# Mutations in a minibinder against a Bacillota Smr domain-containing protein

The binder covered a surface of an Smr domain-containing protein from Bacillota that comprised an exposed strand, the adjoining loops and an arginine-bearing helix. All structures and binding effects described here were computed, and would need experimental confirmation.

Target sequence: MTEYRHGSVVELDIHGETRESAMHLLTHWLSHTPADVQEVRVIHGCHGGTVLRDMVRRQLKHPRIASKLITLNPGETRLILKKG

Starting binder, 91 residues: LPKWSERRARALLREMLRIIDSDPKLSAKKKRKFRRQIRRLTRQLVAGQPPYFVPGAGGAGANDDDPNYMLGDDHDYAVFDRLMRVVRRFQ

This is the structural model for those sequences.
């Protein structure tokens, strides 16, 4: 899992992870993320399969997540985080 | 973001509404939720704002009573995918 941060936004690239590994990595990351991160952009892809996309959009649950947003980019999902 | 013309946005909205309203499996409640979100999305396109959908809450206990809970089963996602294909076609 590759991480890039720009201000209060973090990009997490899970492309290439298994569904189970990505779920664990995202859950762990969300539990330890700094309070000043407001948004996570999860890069999961869409053309090589939908397993990761469906996990992020339908299966991932965490108390830090305030909402999920689906944009016109089919390879990403945005997680809006609760204040820490 | 570039603003869409109102004519283009109305054409998009009309096509998306046709898909939602003619769907034989969506409940009336889910049709209302889909309509609300696609109207917001088309307003965002005209305003040059980043468009988005809210598929449902990511927290514990999310269910059909949550006004933001829309994409709960495979059929909901199939309808969503059809709508997004239409949006991409109008781009």

In the starting model, binder F53 formed a backbone hydrogen bond with target I70. Binder Y52 lay against target L69, binder P55 and F80 against target I70, and binder P51 and V87 against target L72. On the binder's third helix, D74 and Y77 met target R58. Each round mutated the best binder so far, called the parent sequence. Residues below belong to the binder unless marked as the target's.

Round 1. The binder bearing V54→I and G58→A was predicted to perform like the parent sequence, which was retained. The larger strand residue I54 settled against target L69, which valine had only grazed. In the following loop, position 58 exchanged a backbone hydrogen bond with target H62 for contact with target K68.

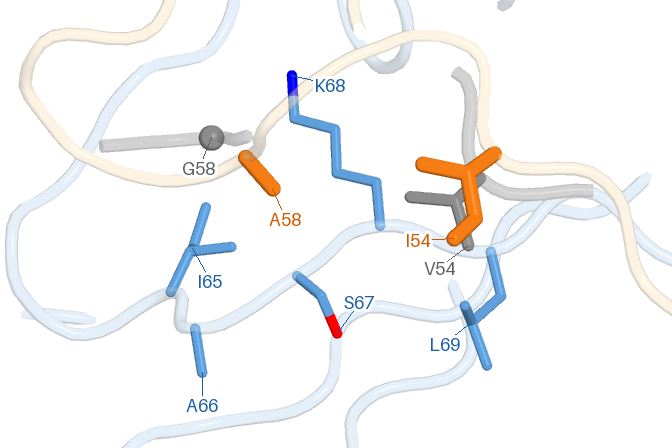
V54→I and G58→A beside target I65 to L69, with old side chains in gray, new ones in orange and target residues in blue. Here and below, any dashes link polar atoms that lie close in one sampled model; the description keeps to bonds found in a majority of the models.

Round 2. P51→I with Y52→H left the predicted hold on the target looser than that of the parent sequence, and was dropped. These loop positions had covered target L72 and L69, respectively, but the variant could not be placed reliably. The more polar histidine may have suited a leucine surface less well, although losing the rigid proline could also have mattered.

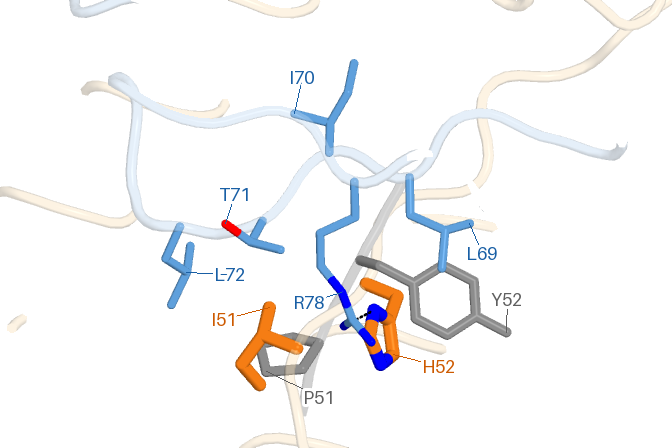
P51→I and Y52→H with target L69, I70, T71 and L72.

Round 3. For the P55→I, D74→K variant, predicted affinity rose sharply, and it became the parent sequence. I55 kept proline's contacts with target K68 and I70, reached target R57, and formed a backbone hydrogen bond with target K68. Proline lacks an amide hydrogen, so its replacement plausibly extended the strand pairing. K74 gave up the salt bridge to target R58, while D81 gained one to target R57, and V54 and M84 closed onto target L69 and I70, respectively. Neither mutation was tested alone.

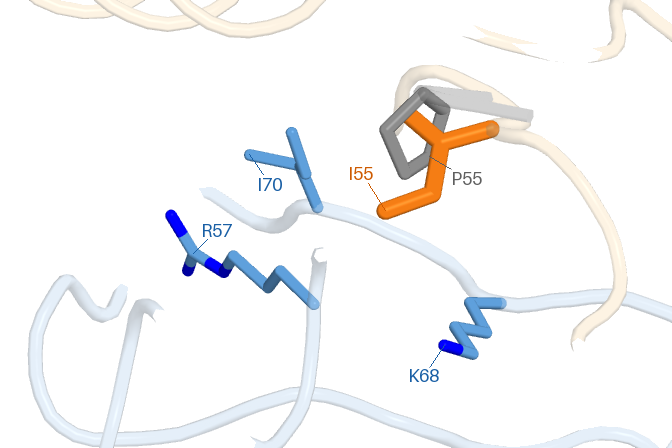
P55→I with target R57, K68 and I70.

Round 4. The L71→E, D73→N, Y77→L variant was modelled as a stronger binder than the parent sequence, and all three mutations were carried forward. L77 lost tyrosine's hydrogen bond to the backbone of target R57 but still rested on target R57 and R58, whose aliphatic stems can accommodate leucine. In the preceding loop, N73 brushed target R58 and position 71 remained without a stable contact. The contacts did not single out a cause.

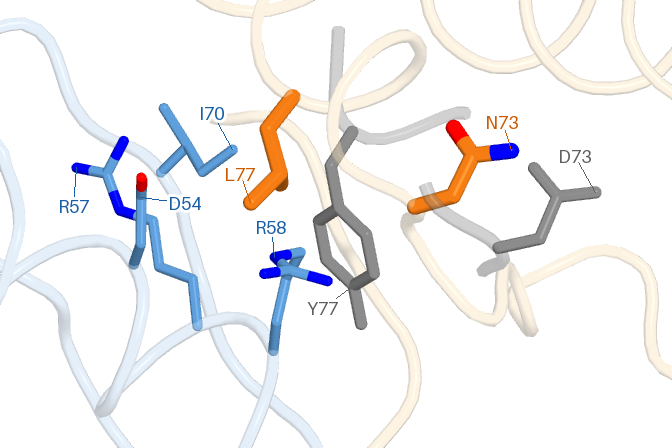
Y77→L and D73→N with target D54, R57, R58 and I70.

Round 5. Relative to the parent sequence, F53→M seemed to leave predicted complex formation unaffected, and was not adopted. The hydrogen bond to target I70 persisted, as suits an interaction made by the backbone. Contacts of A57 with target I65 and of M84 with target I70 lapsed without evident cost.

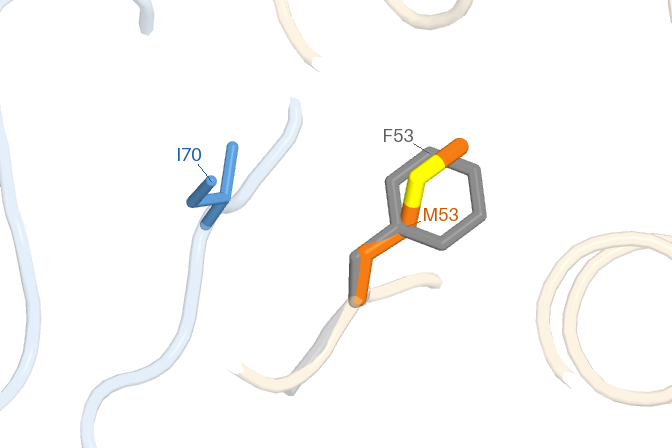
F53→M beside target I70.

Round 6. V54→Q, G56→K and G72→Y gave a binder computed to be on par with the parent sequence, which stayed in place. Q54 kept contact with target L69 and added target S67, while K56 in the loop leaned on target K68. Position 72 lost its slight touch on target R58, and A57 left target I65.

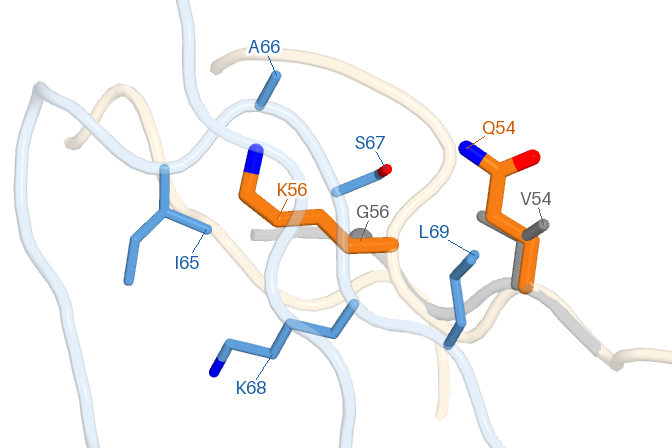
V54→Q and G56→K along target I65 to L69.

Round 7. The binder bearing F53→Y, L77→I and Q91→R was predicted to underperform the parent sequence by a wide margin, and was discarded. Previously, F53 had paired with target I70, L77 had covered target R57 and R58, and the terminal Q91 had grazed target L72. No dependable bound arrangement emerged for the variant, so contacts could not explain the loss.

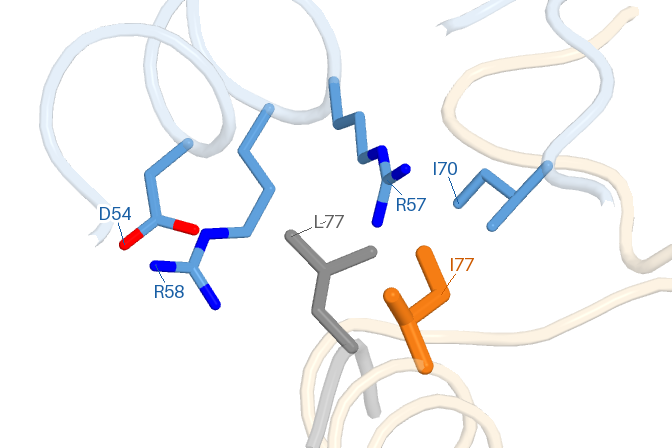
L77→I with target D54, R57, R58 and I70.

Round 8. Y52→K with R88→Y left the modelled hold on the target much looser, and the parent sequence was kept. Y52 had lain on target L69, and R88, in the third helix, had hydrogen-bonded to the backbone of target L72. The variant's placement was uncertain, but removing either the aromatic ring or arginine's long hydrogen-bond donor could have been costly.

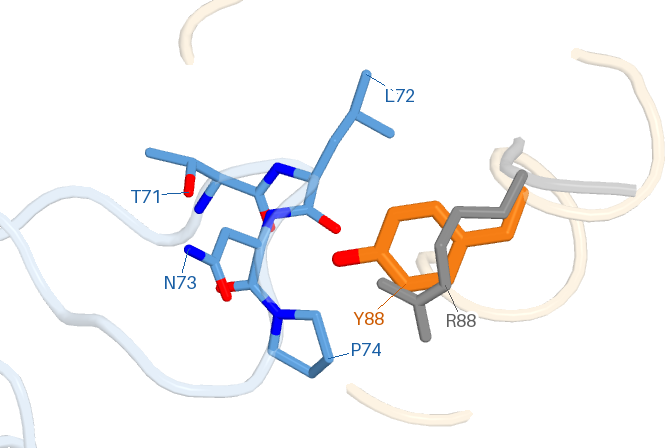
R88→Y near target T71 to P74, with the variant laid onto the earlier design's pose.

Round 9. For the V54→T, K74→R, L77→F variant, computed affinity fell below that of the parent sequence, which was retained. T54 still met target L69, and F77 still met target R57 and R58. R74, however, pressed against target R58, which lysine had scarcely reached. Repulsion between the arginines was a plausible cause, though the other mutations may have contributed.

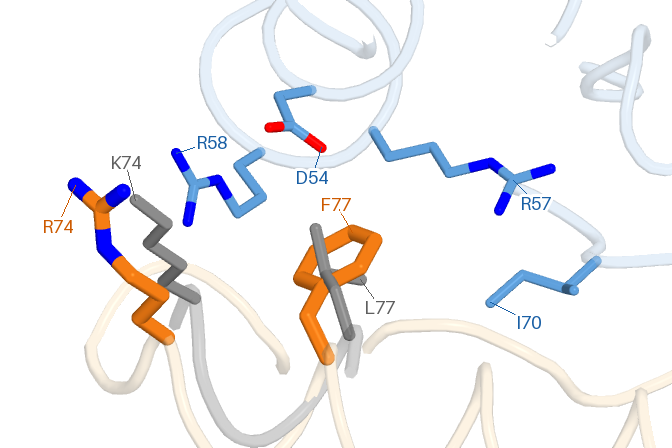
L77→F and K74→R with target D54, R57, R58 and I70.

Round 10. Set against the parent sequence, the Y52→W, E71→H variant was a weaker binder in the prediction, and was set aside. W52 lay on target L69 as tyrosine had, position 71 still lacked a lasting contact, and A57 lost target I65. These modest differences did not clearly account for the decline.

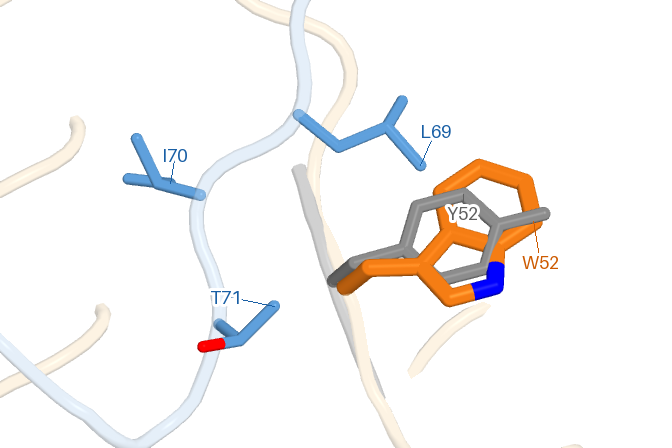
Y52→W with target L69, I70 and T71.

Round 11. G72→V was predicted to favor complex formation, and joined the parent sequence. The loop valine only skimmed target R57 and R58, where glycine had skimmed the latter, and the salt bridge from D81 to target R57 disappeared. Direct contacts thus explained little. Valine allows fewer backbone conformations than glycine and may have steadied the loop leading into the third helix.

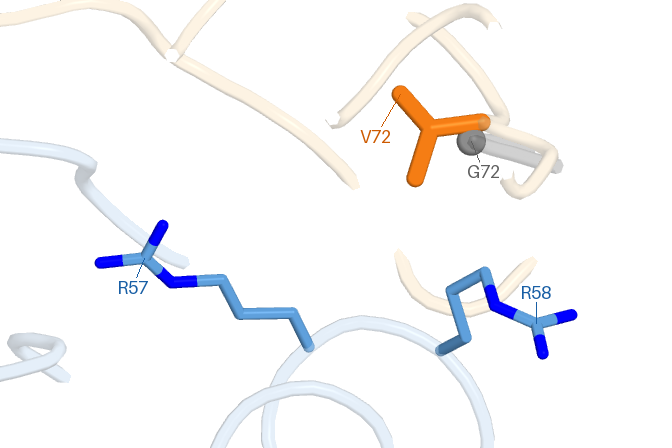
G72→V beside target R57 and R58.

Round 12. P51→L and A57→D gave a binder expected to be poorer than the parent sequence, and neither was kept. L51 preserved the contact with target L72. Loop position 57 moved from light contact with target L60, K61 and K68 onto target I65. A carboxylate beside that hydrophobic residue, or a more flexible loop without proline, might have been responsible.

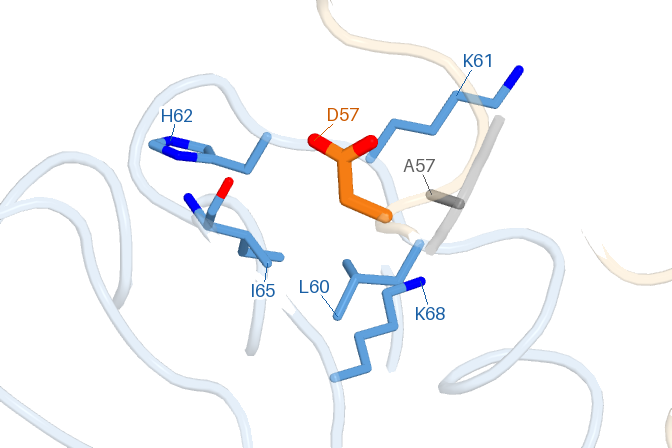
A57→D with target L60, K61, H62, I65 and K68.

Round 13. The binder bearing I55→R and R88→D greatly underperformed the parent sequence in the prediction, and was rejected. R55 kept the backbone bond to target K68 and contact with target I70, but no longer nestled against target R57 and K68, both positively charged like itself. D88 lost the bond to the backbone of target L72. L77, F80 and M84 also parted from target R57, I70 and T71, respectively, suggesting that the third helix had loosened.

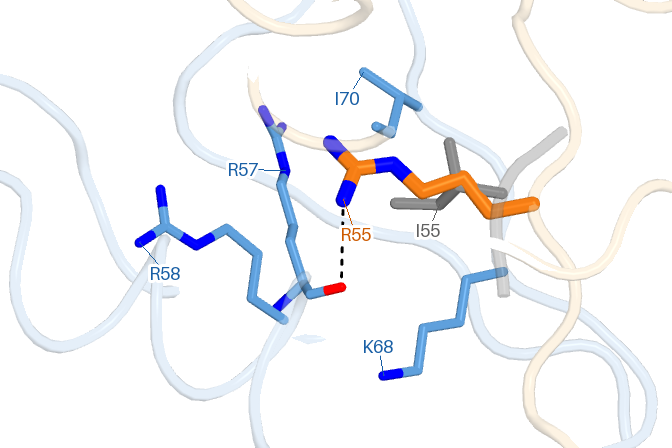
I55→R with target R57, R58, K68 and I70.

Round 14. A57→S left the predicted hold on the target as it was, and the parent sequence stood. Like aspartate in round 12, serine shifted onto target I65 from alanine's glancing contacts. A small, neutral polar group therefore appeared acceptable at this edge of the interface.

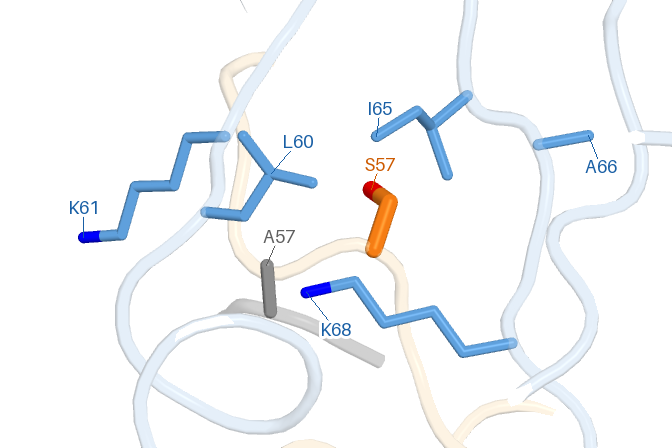
A57→S with target L60, K61, I65, A66 and K68.

Round 15. For the A28→P variant, computed affinity stayed level with that of the parent sequence, and the mutation was not carried forward. Position 28 lay in the second helix and had no persistent target contact with either side chain. Proline can disrupt helices, but any such effect apparently did not reach the interface.

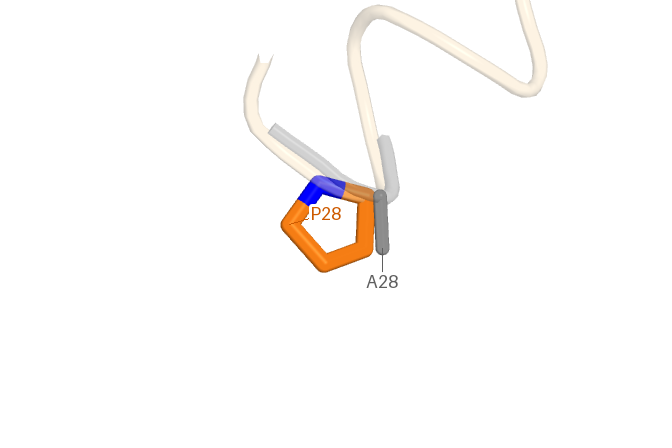
A28→P, with no target residue close enough to be drawn.

Round 16. The I55→N, N73→D variant was modelled as a far weaker binder than the parent sequence, and was dropped. N55 retained the backbone pairing and contacts with target K68 and I70, but replaced nonpolar contact with target R57 by a hydrogen bond to its backbone. D81 regained its salt bridge to target R57, while position 73 still only brushed target R58. The added polar bonds may not have repaid the cost of burying asparagine, although N73→D could not be excluded as a cause.

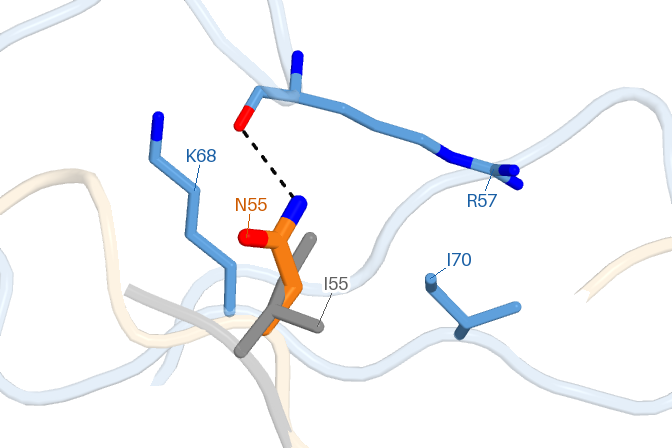
I55→N with target R57, K68 and I70.

Round 17. V54→I, now alone, seemed to have no effect on modelled complex formation, and the parent sequence was unchanged. Both side chains rested on target L69. Consistent with round 1, the extra carbon offered no evident advantage.

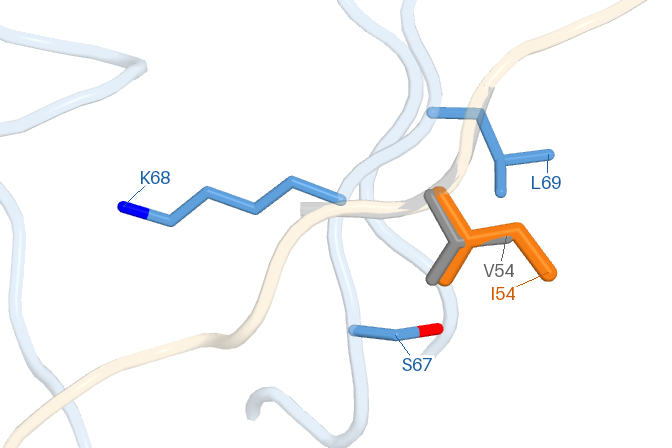
V54→I with target S67, K68 and L69.

Round 18. A60→E and L77→R gave a binder predicted to be much poorer than the parent sequence, and were not kept. Loop position 60 had no stable target contact before or after. L77 had fitted against target D54, R57 and R58, whereas R77 lost that fit and brought positive charge near target R58. This made position 77 the likelier source of the loss.

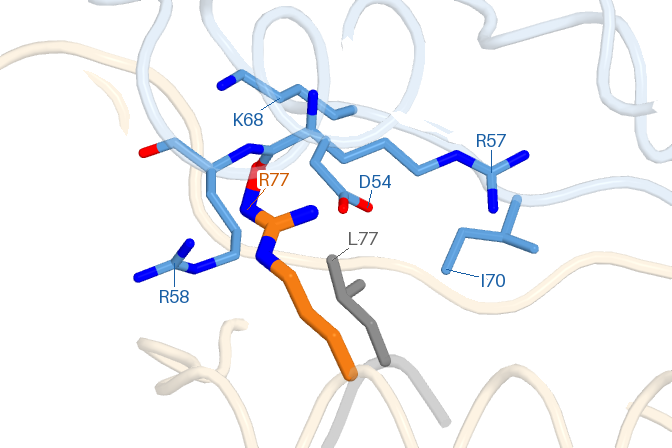
L77→R with target D54, R57, R58, K68 and I70.

Round 19. The binder bearing F53→M and A57→Y was computed to underperform the parent sequence, which was retained. M53 kept its backbone bond to target I70, but both it and M84 lost side-chain contact with that residue. Y57 only grazed target A66 and S67, away from alanine's former neighbors. Because F53→M had been neutral in round 5, the bulky tyrosine was the more probable cause, although the parent sequence had since changed.

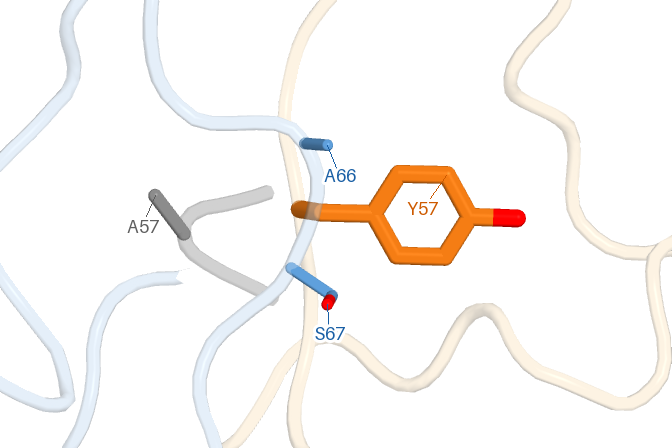
A57→Y near target A66 and S67, with the old binder laid onto the new pose.

The best design overall was the parent sequence established in round 11, carrying P55→I, L71→E, G72→V, D73→N, D74→K and Y77→L. It was predicted to bind far better than the starting binder, and its interface was modelled with confidence.

Final sequence: LPKWSERRARALLREMLRIIDSDPKLSAKKKRKFRRQIRRLTRQLVAGQPPYFVIGAGGAGANDDDPNYMEVNKHDLAVFDRLMRVVRRFQ

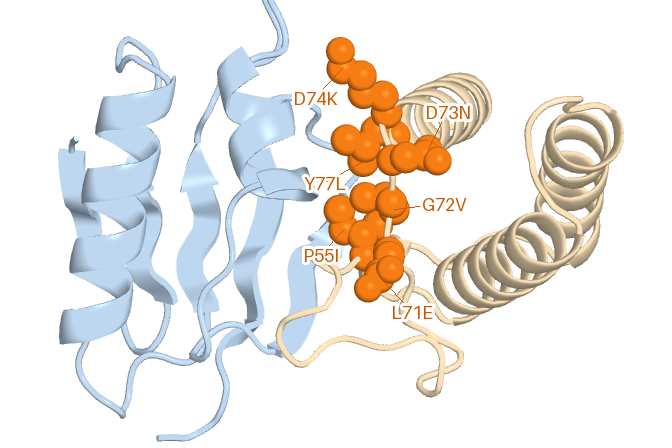
The whole final complex, with the target in pale blue, the binder in pale orange and side chains that differ from the start as orange spheres.

The predictions favored a binder strand paired through the backbones of positions 53 and 55 with target I70 and K68. Position 55 did best as isoleucine, which combines a free backbone amide with a hydrophobic side chain. Around this strand, Y52 and V54 covered target L69, F80 and M84 covered target I70, and P51, M84 and V87 covered target L72. Leucine was preferred at 77, against the target's helix, and valine over glycine at 72. Polar support came from D81, paired with target R53 in the final model, and from R88, bonded to the backbone of target L72. Positions 80, 81, 84 and 87 were never varied, whereas 54 tolerated isoleucine or glutamine and 57 tolerated serine.

The predictions disfavored variants with polar or charged residues at 55, arginine at 74 or 77 near target R58, acidic or bulky residues at 57, or replacements of P51, Y52, L77 or R88. These cautions all rested on combined mutations. Overall, the modelled target preferred backbone pairing flanked by well-fitted nonpolar side chains, with no positive charge pressed against its arginines.